Variants of an antibody Fv against ribosomal protein uL22

The target was large ribosomal subunit protein uL22 from Pseudomonadota: MIKTAQATLKSVKSSPVKVMKITKNITGRPVSEVLMILQFSNLKLAPVIRALVYSAMANAENNHDMNIDDLYVKEINVGRAFALRRFAARGRGKSSRILKTFSNIKVILAQYDNDKETNQKLRK

The starting Fv, with VH and VL each numbered sequentially, was: VH: EVQLVESGAEVKKPGSSVKVSCKASGYNFKRLSLHWVRQAPGQGLEWMGGILLRPDKIYYAQKFQGRVTITADESTSTAYMELSSLRSEDTAVYYCARLQRRKRKPSHVWGQGTTVTVSS VL: QSALTQPASVSGSLGQSVTISCTGTSSDIGGMAFISWYQQHPGKAPNLMIYEDVRPSGVSNRFSGSKSGNTASLTISGLQAEDEADYYCSSYNTNEFMVFGGGTKLTVL

Computed backbone of the complex, before any changes:
Amino acid sequence: MIKTAQATLKSVKSSPVKVMKITKNITGRPVSEVLMILQFSNLKLAPVIRALVYSAMANAENNHDMNIDDLYVKEINVGRAFALRRFAARGRGKSSRILKTFSNIKVILAQYDNDKETNQKLRK
Amino acid sequence: EVQLVESGAEVKKPGSSVKVSCKASGYNFKRLSLHWVRQAPGQGLEWMGGILLRPDKIYYAQKFQGRVTITADESTSTAYMELSSLRSEDTAVYYCARLQRRKRKPSHVWGQGTTVTVSS
Amino acid sequence: QSALTQPASVSGSLGQSVTISCTGTSSDIGGMAFISWYQQHPGKAPNLMIYEDVRPSGVSNRFSGSKSGNTASLTISGLQAEDEADYYCSSYNTNEFMVFGGGTKLTVL
Repeated sequence: MIKTAQATLKSVKSSPVKVMKITKNITGRPVSEVLMILQFSNLKLAPVIRALVYSAMANAENNHDMNIDDLYVKEINVGRAFALRRFAARGRGKSSRILKTFSNIKVILAQYDNDKETNQKLRK
Repeated sequence: EVQLVESGAEVKKPGSSVKVSCKASGYNFKRLSLHWVRQAPGQGLEWMGGILLRPDKIYYAQKFQGRVTITADESTSTAYMELSSLRSEDTAVYYCARLQRRKRKPSHVWGQGTTVTVSS
Repeated sequence: QSALTQPASVSGSLGQSVTISCTGTSSDIGGMAFISWYQQHPGKAPNLMIYEDVRPSGVSNRFSGSKSGNTASLTISGLQAEDEADYYCSSYNTNEFMVFGGGTKLTVL
């Protein structure tokens, strides 16, 4: 059984696609590496995602008695929260659809499973 | 009980390299997070780099990038730190340490330190 | 040069309390960072005194840690002669996997 810890941030002002561009690069990596990657990222969402990963790490340490140094990002779930439909200021007769999209983001961290190591020993 | 035992003191000439070993006992080496920290005489502690053995990831302090190499041998439960292009400023005590970040019974264990003297 | 700033020295009389500060950026100290305090006697390896708000087994309850804004603090109450040592704060998950403060020498008068 793999122990997990999570954190969720709702109604982030960004589309799921923009969020997923950041999250694809960090899934599967150790949390310490992820924090460094996000620290040096120029993307506006990087500090937001970094704070969310920190929240999941704090949850892991405080509520699940996990060792932070054994944690990796198992998955990041990104979903559309809602969108606000806006019309751009008109003018020269070109109206444009402006969609302000908000996303829900859930970070799930996992710790190495001693059962995985044991199972590998048992397989001949 | 967890123990880290480092290799003995070394005297080196400028321009050479030193390789310090750190043998771990008393826990599962494959779940080792191990750090290298040095302390020059009369100076503070300085993180050099670290290793996570699962997954196998190595991190170096920017100051030492290109001069330090951290490796591990799981069969002997021993980690190594090699510092190249030694200068007199590299004279220090070199510690290996397991600095686990958990609140229930934190297990922070330090080696005894390895004195490296760089003299011309 | 340290990313975390500590006073070079602090002194206090036997039985009194002292507080050692550790100041950094919001990413190094603020609400997101993991802070530790180490005690080091001459010729010995550092010893963990506080991890976040937790004392490891065997550490006197005279030691406590706190954090406010971008400053972490170690408070030692009921000062004893053996408390005379160097004290380091550290922060994890910073720009470099781990950073240390410059250290504070505690003198017990």

Nothing here was measured; every structure and every effect on binding was predicted.

1. The first trial made VH Lys103Asn in CDR-H3. The starting Fv could not be placed reliably on the target, so the lysine had no assignable partners. The variant showed a loss in predicted affinity, and the starting design remained the parent. Its placement was also uncertain, leaving no contacts to explain the result.

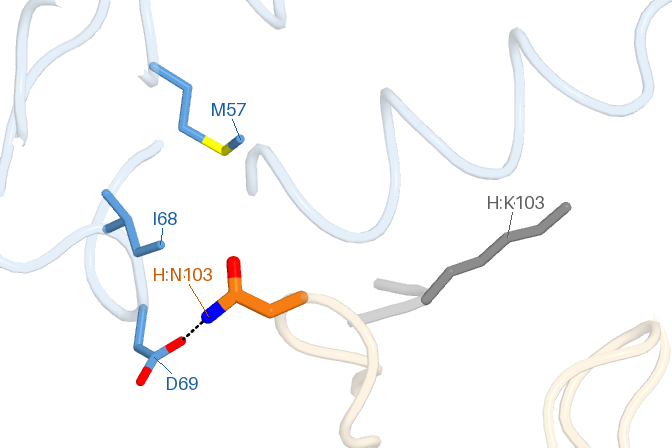
VH Lys103Asn, with the old binder overlaid on the new pose, the old side chain gray, the new one orange, and target Met57, Ile68 and Asp69 blue. Dashes in these pictures mark polar contacts in a single prediction; a bond that most other predictions lack is treated as absent in the text.

2. VH Pro55Phe replaced a CDR-H2 proline whose partners were likewise undefined. With this change, the Fv was predicted to grip the target far better, and it became the parent. The phenylalanine lay against target Pro30, Asp70, Tyr72 and Leu122. An aromatic ring on this largely nonpolar patch probably supplied the anchor that settled the Fv into one orientation.

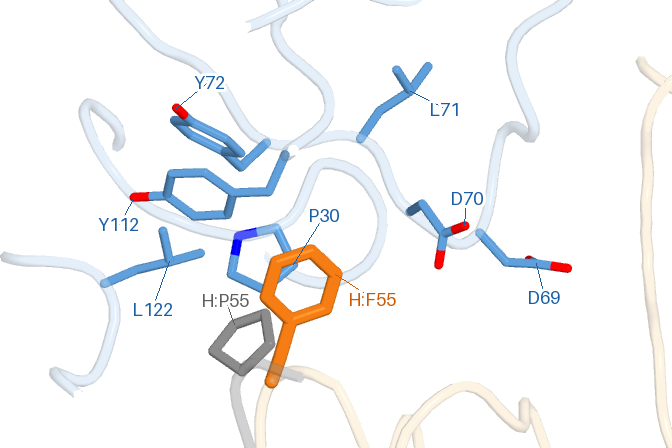
VH Pro55Phe among target residues including Pro30, Asp70, Tyr72 and Leu122.

3. VH Arg102Glu reversed the charge of a CDR-H3 residue that formed a salt bridge with target Asp65 and rested on Asn67. Next to the parent, the variant bound far worse in the model and was dropped. The glutamate still met Asn67 and even hydrogen-bonded to it, but the bridge was gone. Bringing a carboxylate close to target Asp65 and Glu61 was probably the main cost.

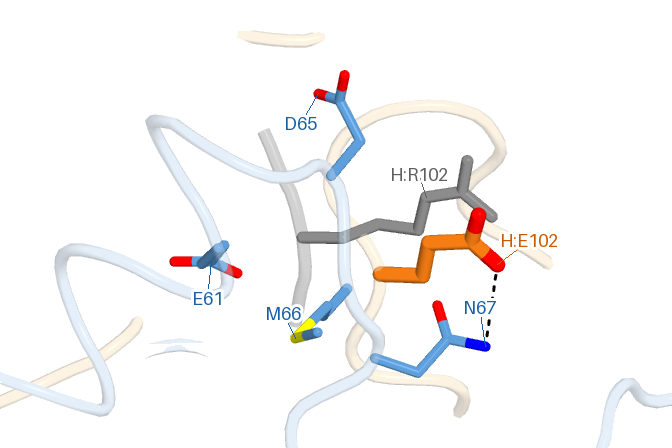
VH Arg102Glu beside target Glu61, Asp65, Met66 and Asn67.

4. This trial combined VL Asp28Tyr, Tyr51His and Thr94Gln. The aspartate had no stable contact, the framework tyrosine packed against and hydrogen-bonded to target Glu61, and the threonine bonded to target Gln39. According to the prediction, the set made the Fv worse at holding the target, and it was not kept. The histidine retained the Glu61 bond without the packing, the glutamine turned to target Arg50, and the new tyrosine found no steady partner. Two polar contacts from VH also disappeared. Reduced packing on Glu61 may have contributed, but no single change could be blamed.

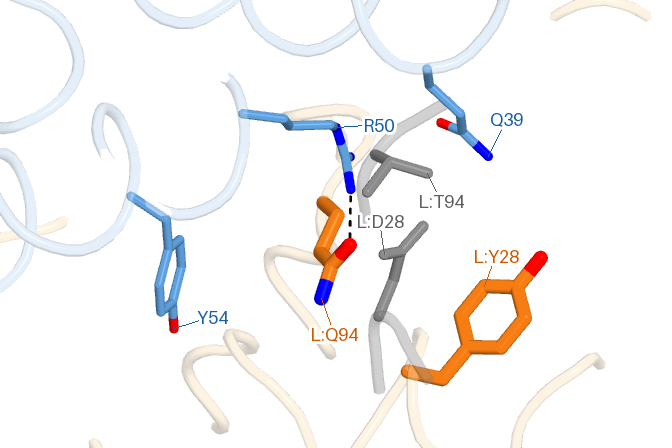
VL Thr94Gln and Asp28Tyr with target Gln39, Arg50 and Tyr54.

5. VH Leu99Arg and Arg102His came together with VL Phe34Val. The leucine grazed target Asp69, the arginine paired with target Asp65, and the phenylalanine covered target Tyr54, Met57, Glu61 and Ile68. As modeled, the combination appeared to impair binding severely, so the parent stayed. In a shifted pose, the new arginine still only grazed Asp69, the histidine bonded to Glu61, and the valine scarcely reached Tyr54. VH Arg101 also lost its bridge to Asp69. Removing a broad aromatic contact was a plausible cause, though it was not tested alone.

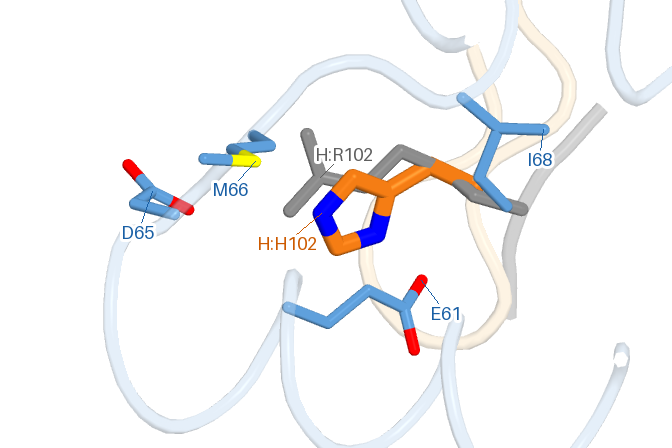
VH Arg102His near target Glu61, Asp65, Met66 and Ile68, with the old binder overlaid on the new pose.

6. VH Lys105Gln altered a CDR-H3 residue with no lasting target contact. The prediction suggested that the Fv might well bind just as before, and the change was left behind. The glutamine made no steady contact either, so this position probably lay outside the working interface.

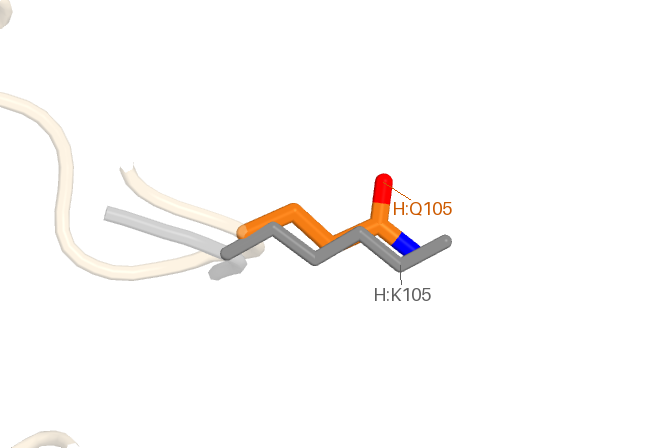
VH Lys105Gln, with no target residue near enough to be drawn.

7. VH Arg101Ser shortened a CDR-H3 residue that formed a salt bridge with target Asp69 and held Ile68 through packing and a main-chain hydrogen bond. Computed affinity fell, and the arginine was retained. Serine preserved both Ile68 contacts and added a backbone hydrogen bond with target Asn67. It could not replace the charge pair with Asp69, which likely explained the loss.

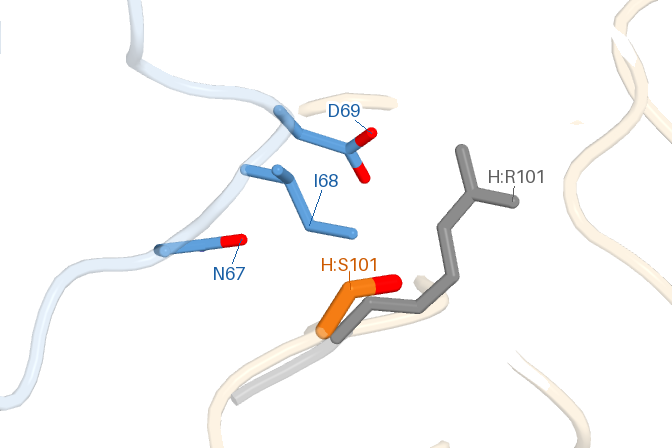
VH Arg101Ser with target Asn67, Ile68 and Asp69.

8. VH Arg101Tyr put a ring in place of the same arginine, beside target Ile68 and Asp69. With tyrosine, the Fv was expected to grip less well than the parent, and it was set aside. The new residue kept the Ile68 contacts, gained the Asn67 backbone bond and leaned on Asp69. Since both a small and a large neutral residue fell short, positive charge seemed to be what mattered here.

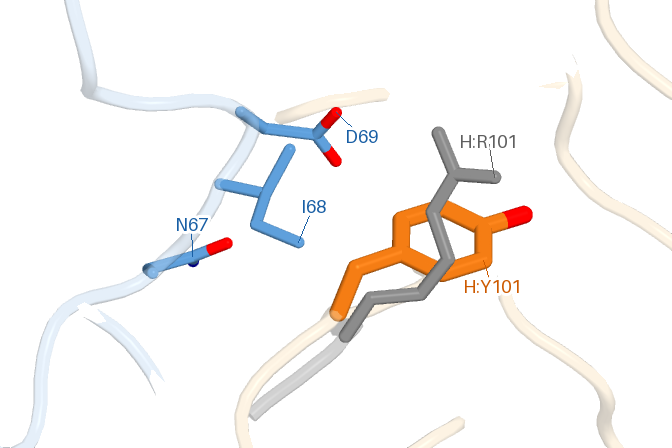
VH Arg101Tyr with target Asn67, Ile68 and Asp69.

9. VL Ile29Pro changed a CDR-L1 residue that had no persistent contact with the target. Compared with the parent, the variant was predicted to bind better, and it was carried forward. The proline only brushed target Ala51, too little to explain the gain. It may instead have restrained the loop in a useful shape.

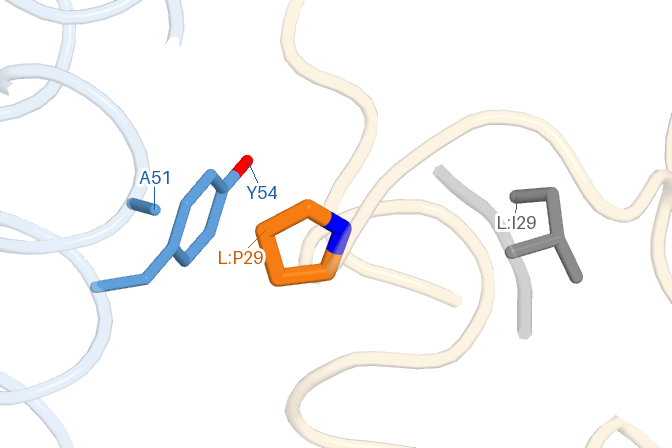
VL Ile29Pro near target Ala51 and Tyr54, with the old binder overlaid on the new pose.

10. VH Lys57Gln neutralized a CDR-H2 lysine that paired with target Glu33 but also sat near target Arg29. By the prediction, the Fv was no better or worse at holding the target, and the parent stood. The glutamine made only glancing contact with target Pro30 and Glu33. Losing an attraction and a repulsion together may have evened out.

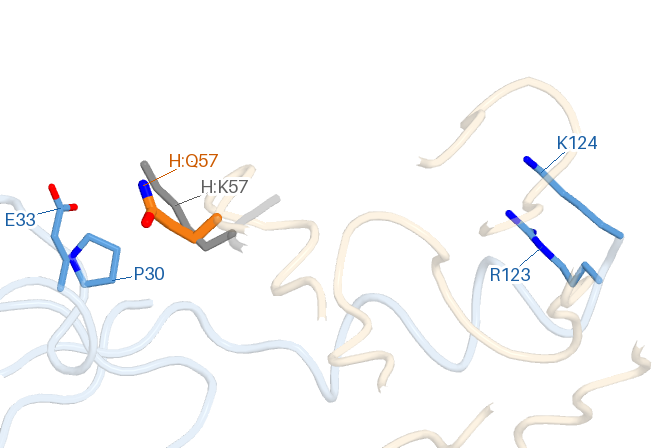
VH Lys57Gln with target Pro30, Glu33, Arg123 and Lys124.

11. VH Lys103Asn was tried again, now in a parent where the lysine lay against target Glu61 and hydrogen-bonded to Asn62. The modeled change appeared to impair binding and was not adopted. Asparagine kept both contacts, although neighboring VH Arg104 lost its salt bridge to target Asp65. Less positive charge beside this acidic stretch was a possible reason, consistent with the first trial.

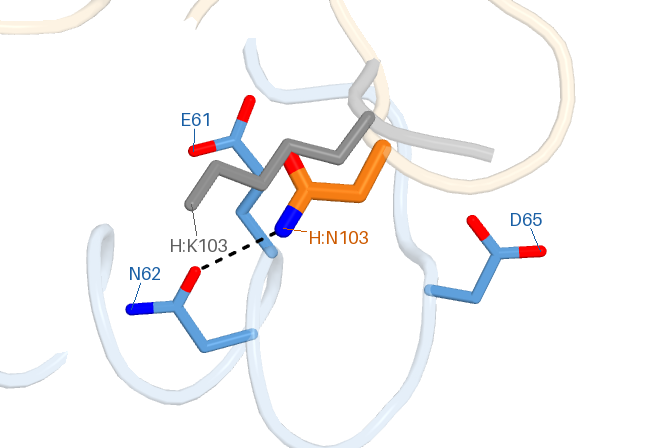
VH Lys103Asn beside target Glu61, Asn62 and Asp65.

12. VH Gln100His replaced a CDR-H3 residue in light contact with target Asn67 and Asp69. In the model, the Fv seemed likely to bind much as before, so the glutamine stayed. The histidine gained a hydrogen bond to Asn67 while contacts elsewhere came and went. Such a bond may add little when it merely replaces one to water.

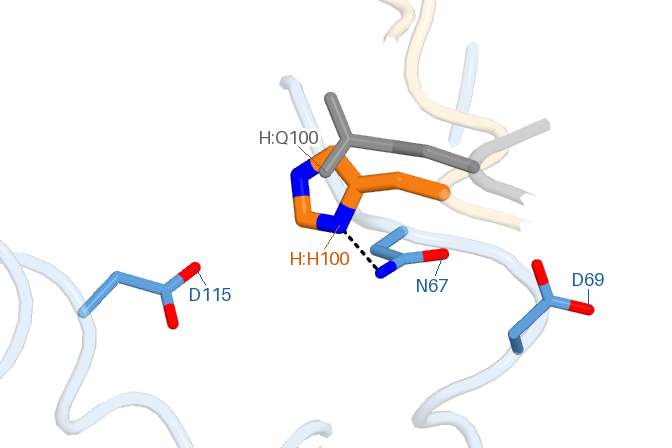
VH Gln100His with target Asn67, Asp69 and Asp115.

13. This trial joined VH Arg102Lys to VL Thr94Gly and Asn95Trp in CDR-L3. The arginine bridged to target Asp65 and rested on Asn67, close to the like charge of target Lys3. The threonine now lay on target Tyr54, and the asparagine on target Gln39. The variant gained predicted affinity and became the parent. The tryptophan spread across target Leu35, Met36, Gln39 and Phe40, the glycine made only faint contacts, and the lysine kept just the Asn67 packing. Burial of that hydrophobic helix face was an attractive explanation, but the three changes were not separated.

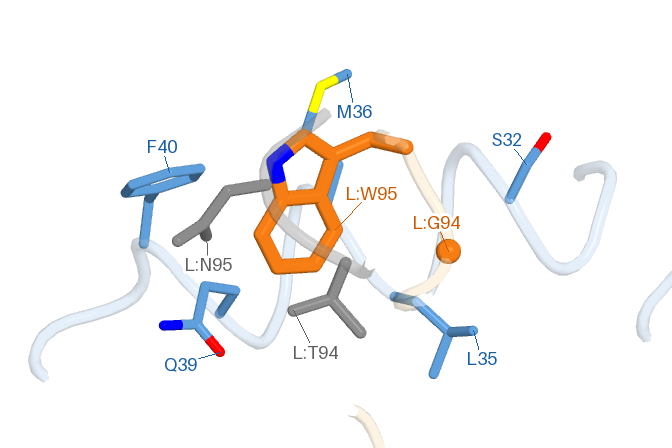
VL Asn95Trp and Thr94Gly with target Ser32, Leu35, Met36, Gln39 and Phe40, the old binder overlaid on the new pose.

14. VH Lys102Asn exchanged the new lysine, which touched only target Asn67. With asparagine, the computed grip was about the same, and the lysine remained. The asparagine still rested on Asn67 and added hydrogen bonds to the backbone of target Asp65 and Met66. Positive charge thus seemed dispensable here, supporting repulsion as the reason for the earlier glutamate result.

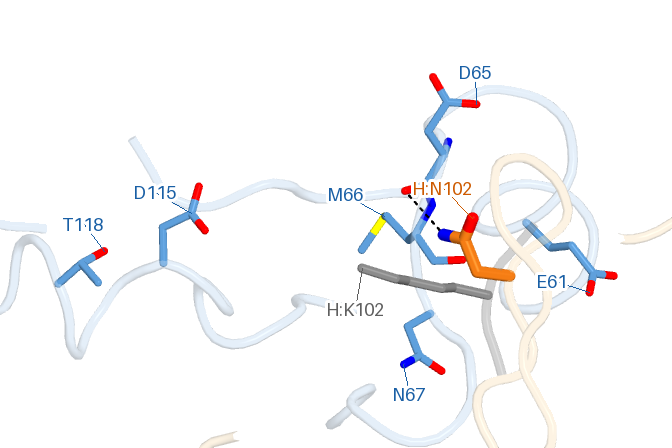
VH Lys102Asn among target residues including Asp65, Met66 and Asn67.

15. VH Tyr59Ala removed a CDR-H2 side chain that packed against target Ser32 and hydrogen-bonded to both it and the Glu33 backbone. Set beside the parent, the variant bound about equally well in the prediction, and it was not taken up. Alanine had no stable contact, and the bridge from VH Arg104 to target Asp65 also went. Despite their tidy appearance, these interactions apparently contributed little overall.

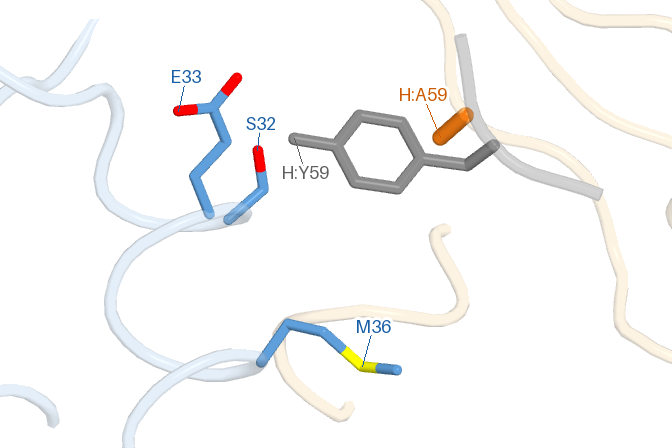
VH Tyr59Ala with target Ser32, Glu33 and Met36.

16. VH Arg104Met replaced a CDR-H3 arginine that engaged target Asp65 through packing, a backbone hydrogen bond and a salt bridge. According to the prediction, the Fv held the target about as well as before, and the parent was kept. Methionine preserved the packing and the backbone bond, while VH Lys102 took over the bridge to Asp65, possibly compensating for the missing charge.

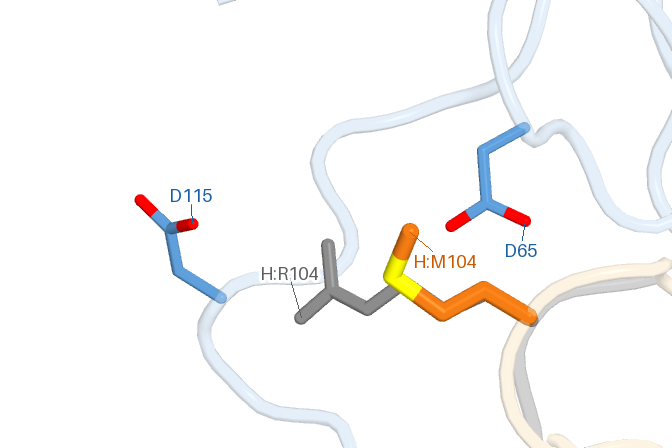
VH Arg104Met with target Asp65 and Asp115.

The best design overall came from trial 13 and was predicted to bind far better than the start, with a confidently modeled interface. It carried VH Pro55Phe and Arg102Lys together with VL Ile29Pro, Thr94Gly and Asn95Trp: VH: EVQLVESGAEVKKPGSSVKVSCKASGYNFKRLSLHWVRQAPGQGLEWMGGILLRFDKIYYAQKFQGRVTITADESTSTAYMELSSLRSEDTAVYYCARLQRKKRKPSHVWGQGTTVTVSS VL: QSALTQPASVSGSLGQSVTISCTGTSSDPGGMAFISWYQQHPGKAPNLMIYEDVRPSGVSNRFSGSKSGNTASLTISGLQAEDEADYYCSSYNGWEFMVFGGGTKLTVL

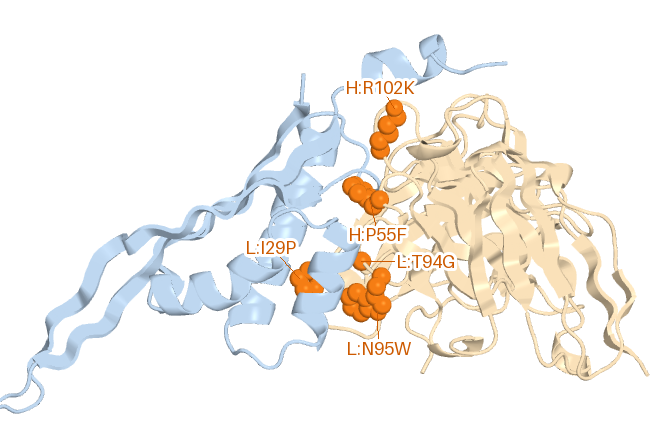
The whole final complex, with the target pale blue, the Fv pale orange and the side chains that differ from the start as orange spheres.

The predictions favored a binder that set aromatic side chains on the target's nonpolar patches and a basic CDR-H3 along its acidic stretch from Glu61 to Asp69. The clearest case was VH Phe55 against target Pro30 and Tyr72. VL Trp95 on the target helix from Leu35 to Phe40, and VL Phe34 over target Met57 and Ile68, fitted the same picture, though their evidence came only from combined changes. Positive charge was preferred at VH 101, opposite target Asp69, and at VH 103, beside target Glu61. Proline was favored at VL 29, perhaps for loop shape.

VH 57, 59, 100, 104 and 105 each tolerated the one replacement tried, and VH 102 accepted a neutral polar residue. The changes to avoid, on these predictions, were an acid at VH 102, a neutral residue at VH 101 or 103 and, less certainly, a small side chain at VL 34.